The target is a DUF4440 domain-containing protein from Burkholderiaceae.

Target sequence: MQLNLPHVVAEVSAAFSAYERALADHDNFMINALFWQRPETVRYGVGDIQHGCDQIRAFRKTCPPVPQSRRLQRTVITTFGTDFATVSTEFISMETDQIGRQMQTWAKVGPDSQPEAGLHGGWRIVAAHVSQIDKP

Starting minibinder sequence: GIEAEFDYLNRLSEEEYYRRGAEYIRRNARQPVTDDDIYYYLEAARRHRNDPRTRRLVLAKIRALFQ

The structures and outcomes described here are all computed predictions, and none has been measured.

## Variant 1: V58L

Val58, in helix 4 of the binder, rests against the target's Phe29. The swap V58L is expected to weaken the complex, so the starting design remains the parent sequence. The variant cannot be placed reliably on the target, perhaps because the longer leucine crowds the aromatic ring.

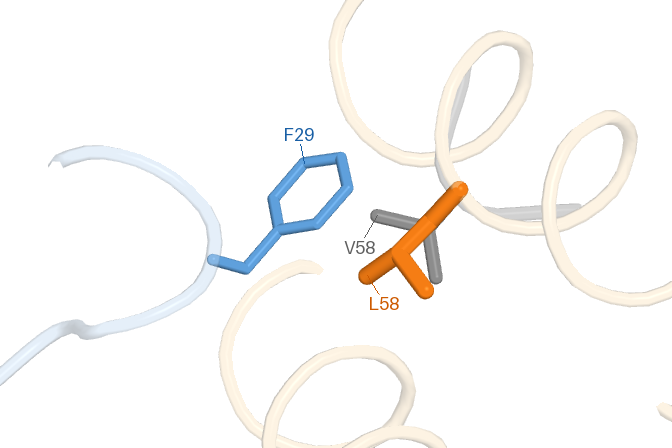
V58L beside target Phe29, with the old side chain in gray, the new one in orange and the target in blue. Dashes in these pictures mark polar contacts in a single prediction; the discussion ignores those that don't recur across predictions.

## Variant 2: K61E

K61E reverses the charge of the binder's Lys61, another helix 4 residue touching target Phe29. Predicted binding moves sharply upward, and this variant becomes the parent sequence. Glu61 keeps the Phe29 contact, while binder Thr54 now reaches that ring and binder Tyr40 meets the target's own Lys61. An acid probably suits the nearby target Arg57 better than a second positive charge does.

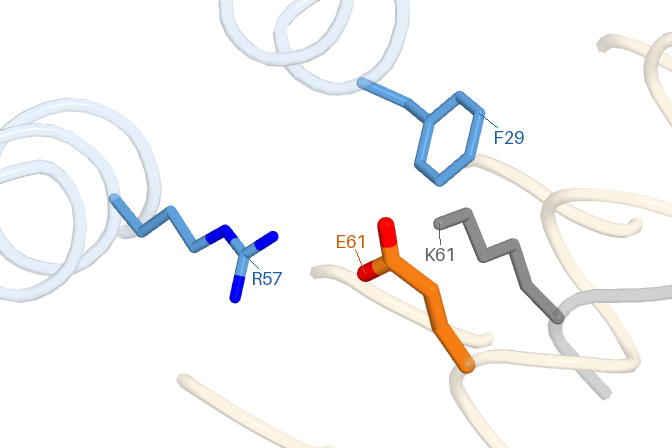
K61E with target Phe29 and Arg57.

## Variant 3: R53Q

Binder Arg53, in helix 4, lies against Leu119 in a target loop. For R53Q, the computed change in binding is an increase, and the swap is carried forward. Gln53 only grazes target Pro115, so new contacts do not explain the gain, although shedding a long, charged side chain beside a nonpolar loop may help.

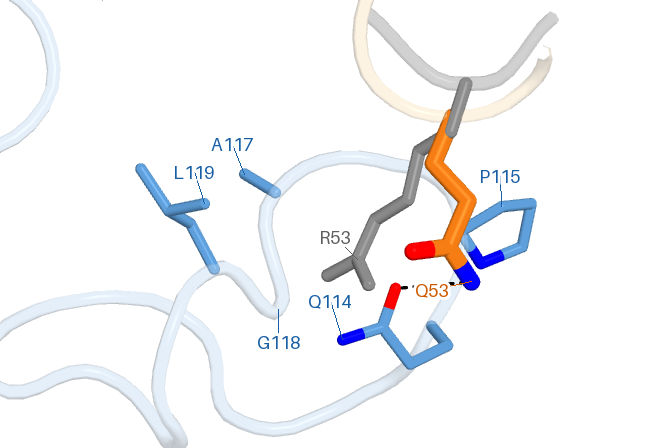
R53Q with target Pro115, Gly118 and Leu119.

## Variant 4: A44W

A44W puts tryptophan in place of the binder's Ala44, which contacts target Phe29 from helix 3. The swap is of interest because it severely impairs predicted binding, and it is dropped. No dependable binding arrangement emerges, which suggests that a space fitting a methyl group cannot take an indole ring.

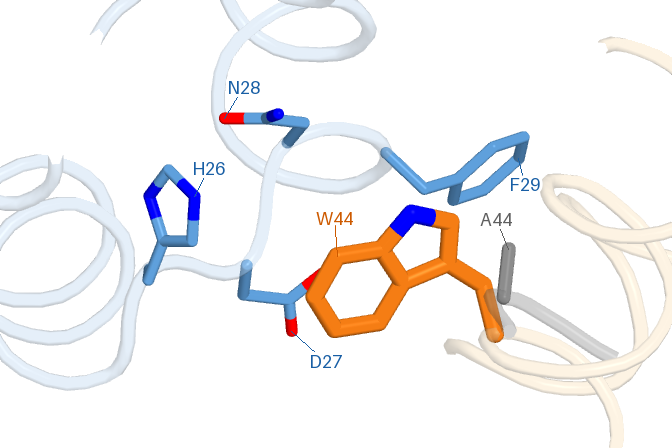
A44W with target His26, Asp27, Asn28 and Phe29.

## Variant 5: D36E

Binder Asp36, in helix 3, makes only glancing contact with target Thr62. D36E is expected to leave the strength of the complex about the same, and the parent sequence stands. Glu36 finds no lasting partner on the target, though binder Thr54 gains contact with target Met30. An extra methylene appears to matter little at this peripheral site when the charge is preserved.

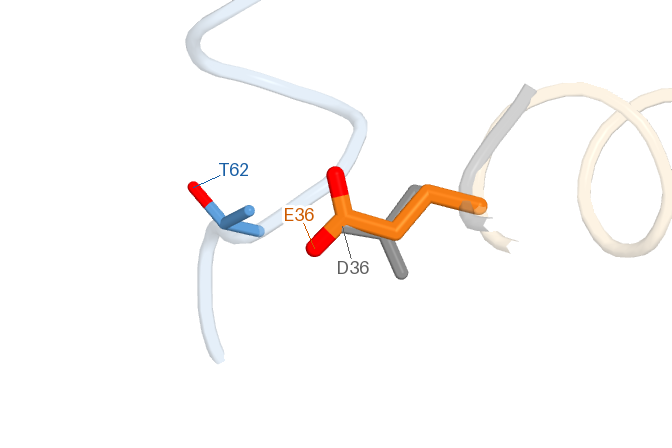
D36E with target Thr62.

## Variant 6: R47H

R47H replaces the binder's Arg47, a helix 3 residue that hydrogen-bonds to the backbone of target Asp25 and His26 and lies against target Asp27, forming a salt bridge. The direction of modelled binding is steeply downward, so arginine stays. His47 still touches Asp27 but makes none of the polar links, probably because histidine is shorter and mostly uncharged.

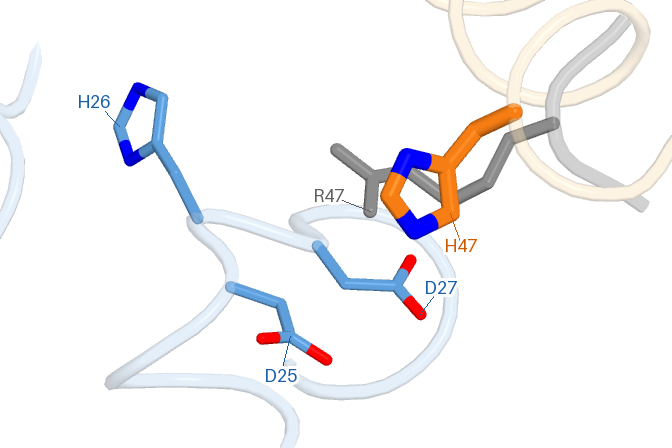
R47H with target Asp25, His26 and Asp27.

## Variant 7: E61Y

In the current parent sequence, binder Glu61 touches target Phe29 and forms a salt bridge with target Arg57. The predicted change for E61Y is a decrease in binding, and the swap is set aside. Tyr61 keeps the Phe29 contact without the salt bridge, and binder Thr54 loses touch with Phe29. Target Arg57 instead pairs with binder Asp37 and touches binder Tyr40, which apparently fails to compensate.

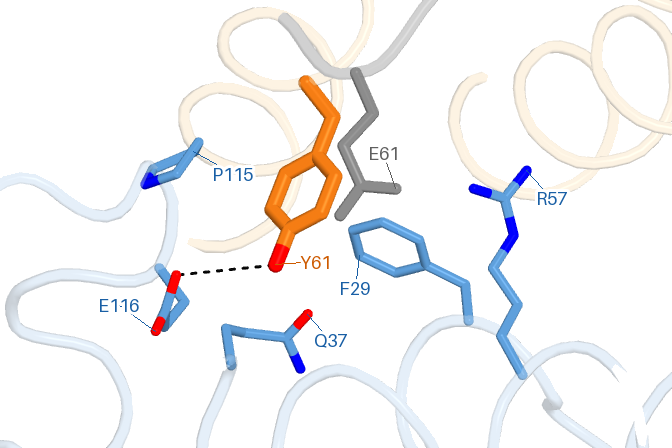
E61Y with target Phe29, Gln37, Arg57, Pro115 and Glu116.

## Variant 8: D36N

D36N turns the binder's Asp36, which brushes target Thr62, into a neutral amide. This swap merits attention because it lowers predicted binding, and it is not kept. Asn36 has no persistent target contact. Binder Thr54 and Leu57 gain contacts with target Met30 and Leu119, respectively, but binder Glu61 loses its salt bridge to target Arg57. Since glutamate is tolerated at position 36, negative charge there may help indirectly.

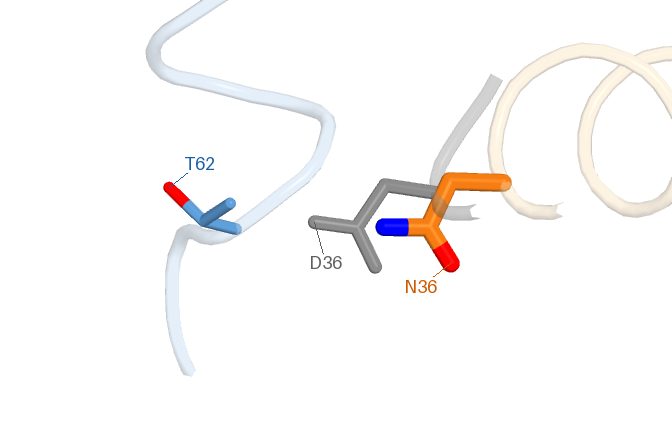
D36N with target Thr62.

## Variant 9: D37E

Binder Asp37, in helix 3, forms a salt bridge with target Lys61. Lengthening it by D37E is expected to weaken the complex, so the parent sequence is retained. Glu37 makes the same bridge, and binder Asp36 settles against target Thr62. These contacts do not account for the loss, though the longer acid may be more costly to hold in place.

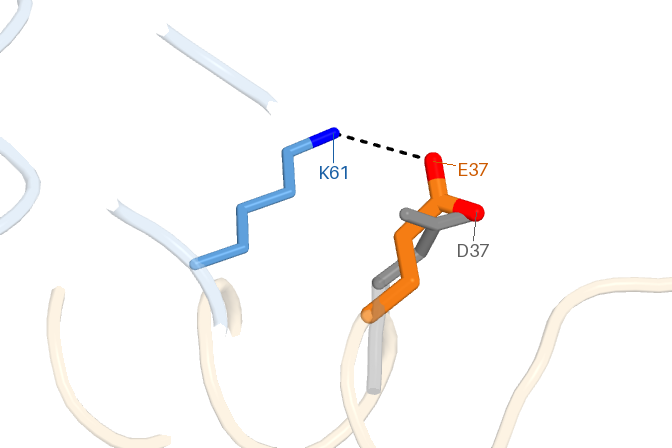
D37E with target Lys61.

## Variant 10: Y40V

Y40V replaces binder Tyr40, whose ring extends from helix 3 to target Asn28 and Phe29 and which hydrogen-bonds to target Asn32. Computed binding falls a long way, and tyrosine is kept. The variant has no well-defined position on the target. Valine presumably cannot cover the same surface, and its side chain offers no hydrogen bond.

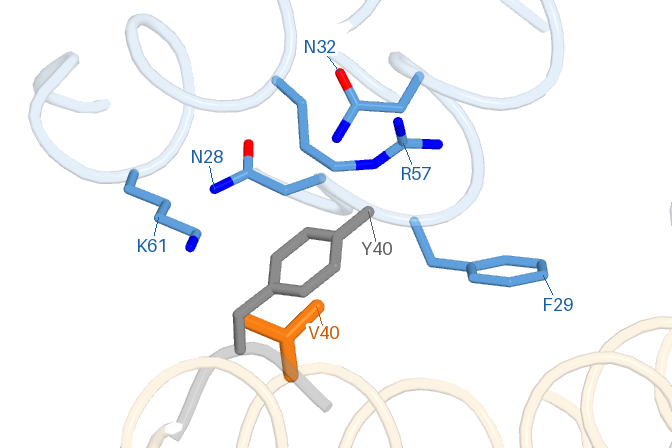
Y40V with target Asn28, Phe29, Asn32, Arg57 and Lys61.

## Variant 11: E61D

E61D shortens binder Glu61, the partner of target Phe29 and Arg57, while preserving its charge. The modelled effect is a decrease in binding, and glutamate remains. Asp61 scarcely reaches Phe29 and makes no salt bridge. Taken with the lysine and tyrosine results, this suggests that the position needs both negative charge and reach.

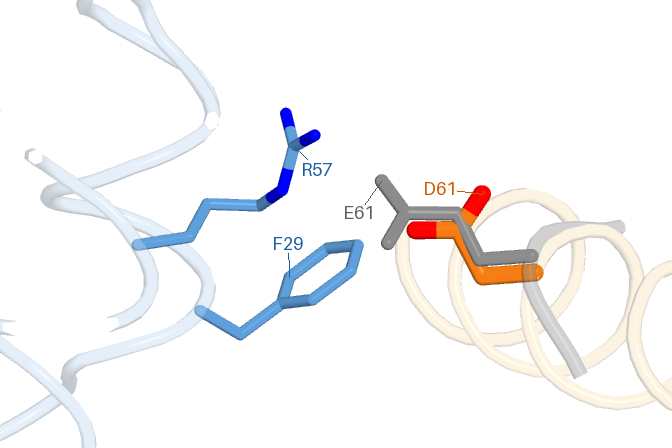
E61D with target Phe29 and Arg57.

## Variant 12: Q53F

Q53F puts an aromatic ring in place of binder Gln53, which only skims target Pro115. The swap is notable because it improves predicted binding, and the variant becomes the parent sequence. Phe53 lies against target Gly118 and Leu119, and binder Leu57 gains contact with Pro115, although binder Thr54 leaves target Phe29. Because glycine has no side chain, a flat ring can approach closely, and it probably buries more of this nonpolar loop than arginine or glutamine does.

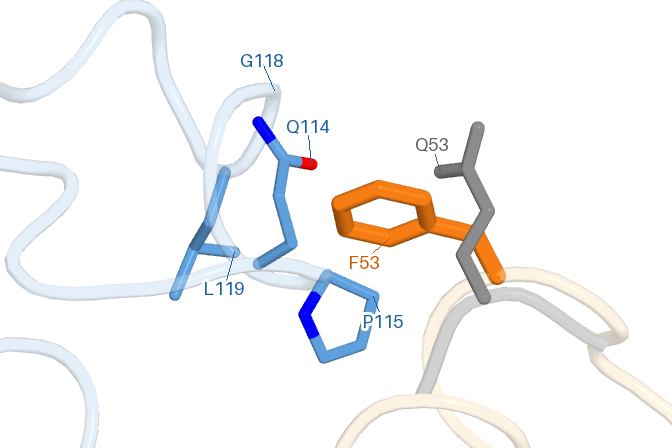
Q53F with target Gln114, Pro115, Gly118 and Leu119.

## Variant 13: R47V

Binder Arg47 still engages the target's Asp27 and the backbone of Asp25 and His26. R47V is expected to weaken the complex greatly and is not adopted. Val47 makes no sustained contact with the target. As with histidine, the likely cause is the loss of a long, positive side chain able to donate several hydrogen bonds to an acidic patch.

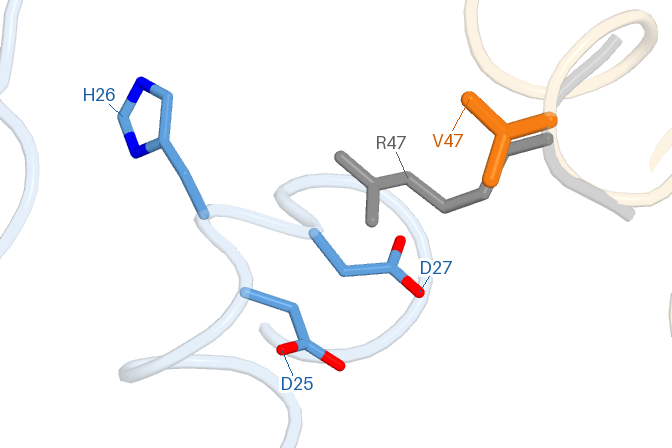
R47V with target Asp25, His26 and Asp27.

## Variant 14: H48Y

H48Y enlarges binder His48, a helix 3 residue that hydrogen-bonds to target Asp27. Predicted binding shifts downward, so histidine stays. Tyr48 also bonds to Asp27 and adds close contact with it and with target Met30. However, binder Glu43 now sits near the like-charged Asp27, binder Arg47 loses its bond to the target's His26 backbone, and binder Leu57 leaves target Pro115. The larger ring seems to gain its contacts at the expense of others.

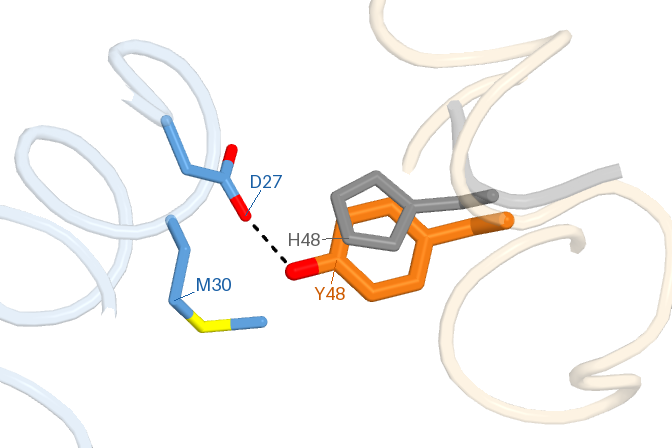
H48Y with target Asp27 and Met30.

## Variant 15: H48F

H48F exchanges the same binder histidine, bonded to target Asp27, for phenylalanine. The computed change is a large decrease in binding, and the parent sequence is unaltered. No trustworthy model of the complex results. Phenylalanine fares worse than tyrosine and lacks only its hydroxyl, which points to the importance of a hydrogen bond to Asp27.

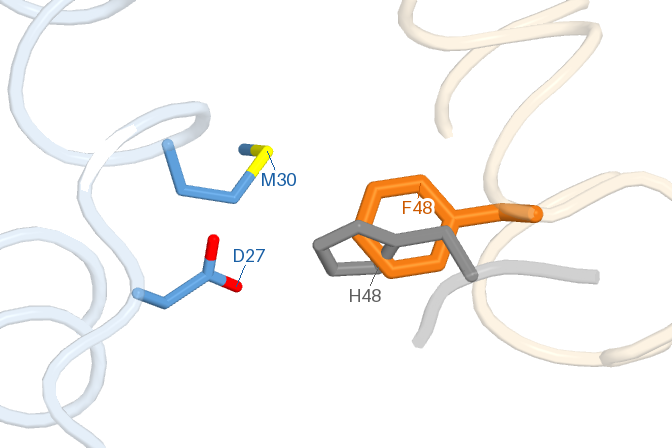
H48F with target Asp27 and Met30.

## Variant 16: A44L

A44L places leucine where binder Ala44 meets target Phe29. The swap is instructive because it greatly impairs modelled binding, and alanine is retained. The prediction does not settle on a bound arrangement. With both leucine and tryptophan poorly tolerated, lack of room is the simplest explanation.

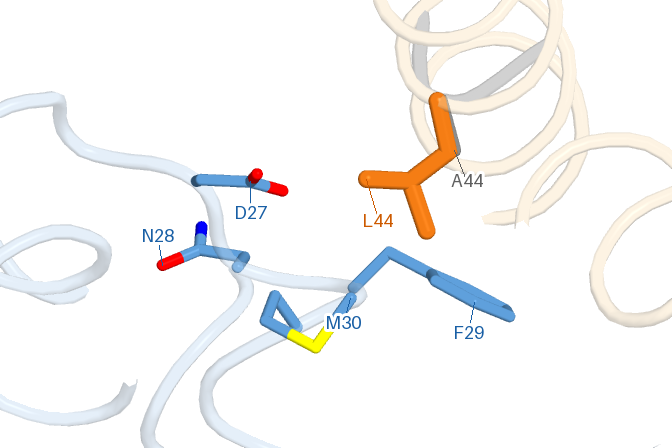
A44L laid onto the pose of the parent sequence, with target Asp27, Asn28, Phe29 and Met30.

## The preferred design and its interface

The highest-ranked design is variant 12, which carries K61E and, by way of glutamine, R53F. It is predicted to bind far better than the starting design, and its interface is modelled with confidence.

Final sequence: GIEAEFDYLNRLSEEEYYRRGAEYIRRNARQPVTDDDIYYYLEAARRHRNDPFTRRLVLAEIRALFQ

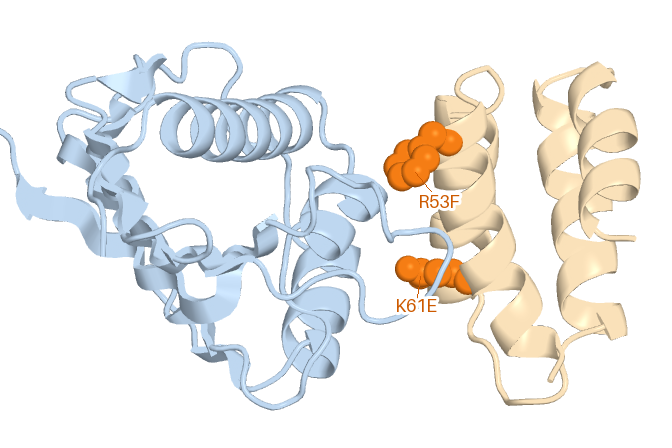
The whole final complex, with the target in pale blue, the binder in pale orange and the side chains that differ from the start as orange spheres.

The predictions favor a binder that surrounds target Phe29 using helices 3 and 4, here through Tyr40, Ala44, Leu57, Val58 and Glu61. Size appears critical around this ring. Binder position 40 favors tyrosine, which also hydrogen-bonds to target Asn32, whereas positions 44 and 58 do best with the compact alanine and valine.

Beside this core, target Asp27 is best served by arginine at binder position 47 and a small hydrogen-bonding ring, histidine, at 48. The target's basic residues favor acids of particular lengths: aspartate at binder position 37 for target Lys61, and glutamate at binder position 61 near target Arg57, although that second salt bridge is absent from the final model. The target loop from Pro115 to Leu119 favors nonpolar partners, supplied by binder Phe53, Leu57 and Ala60.

On the binder, the predictions argue against added bulk at 44 or 58, shorter side chains at 40, 47 or 61, positive charge at 53 or 61, neutralizing Asp36, and any swap that gives up the polar links to target Asp27.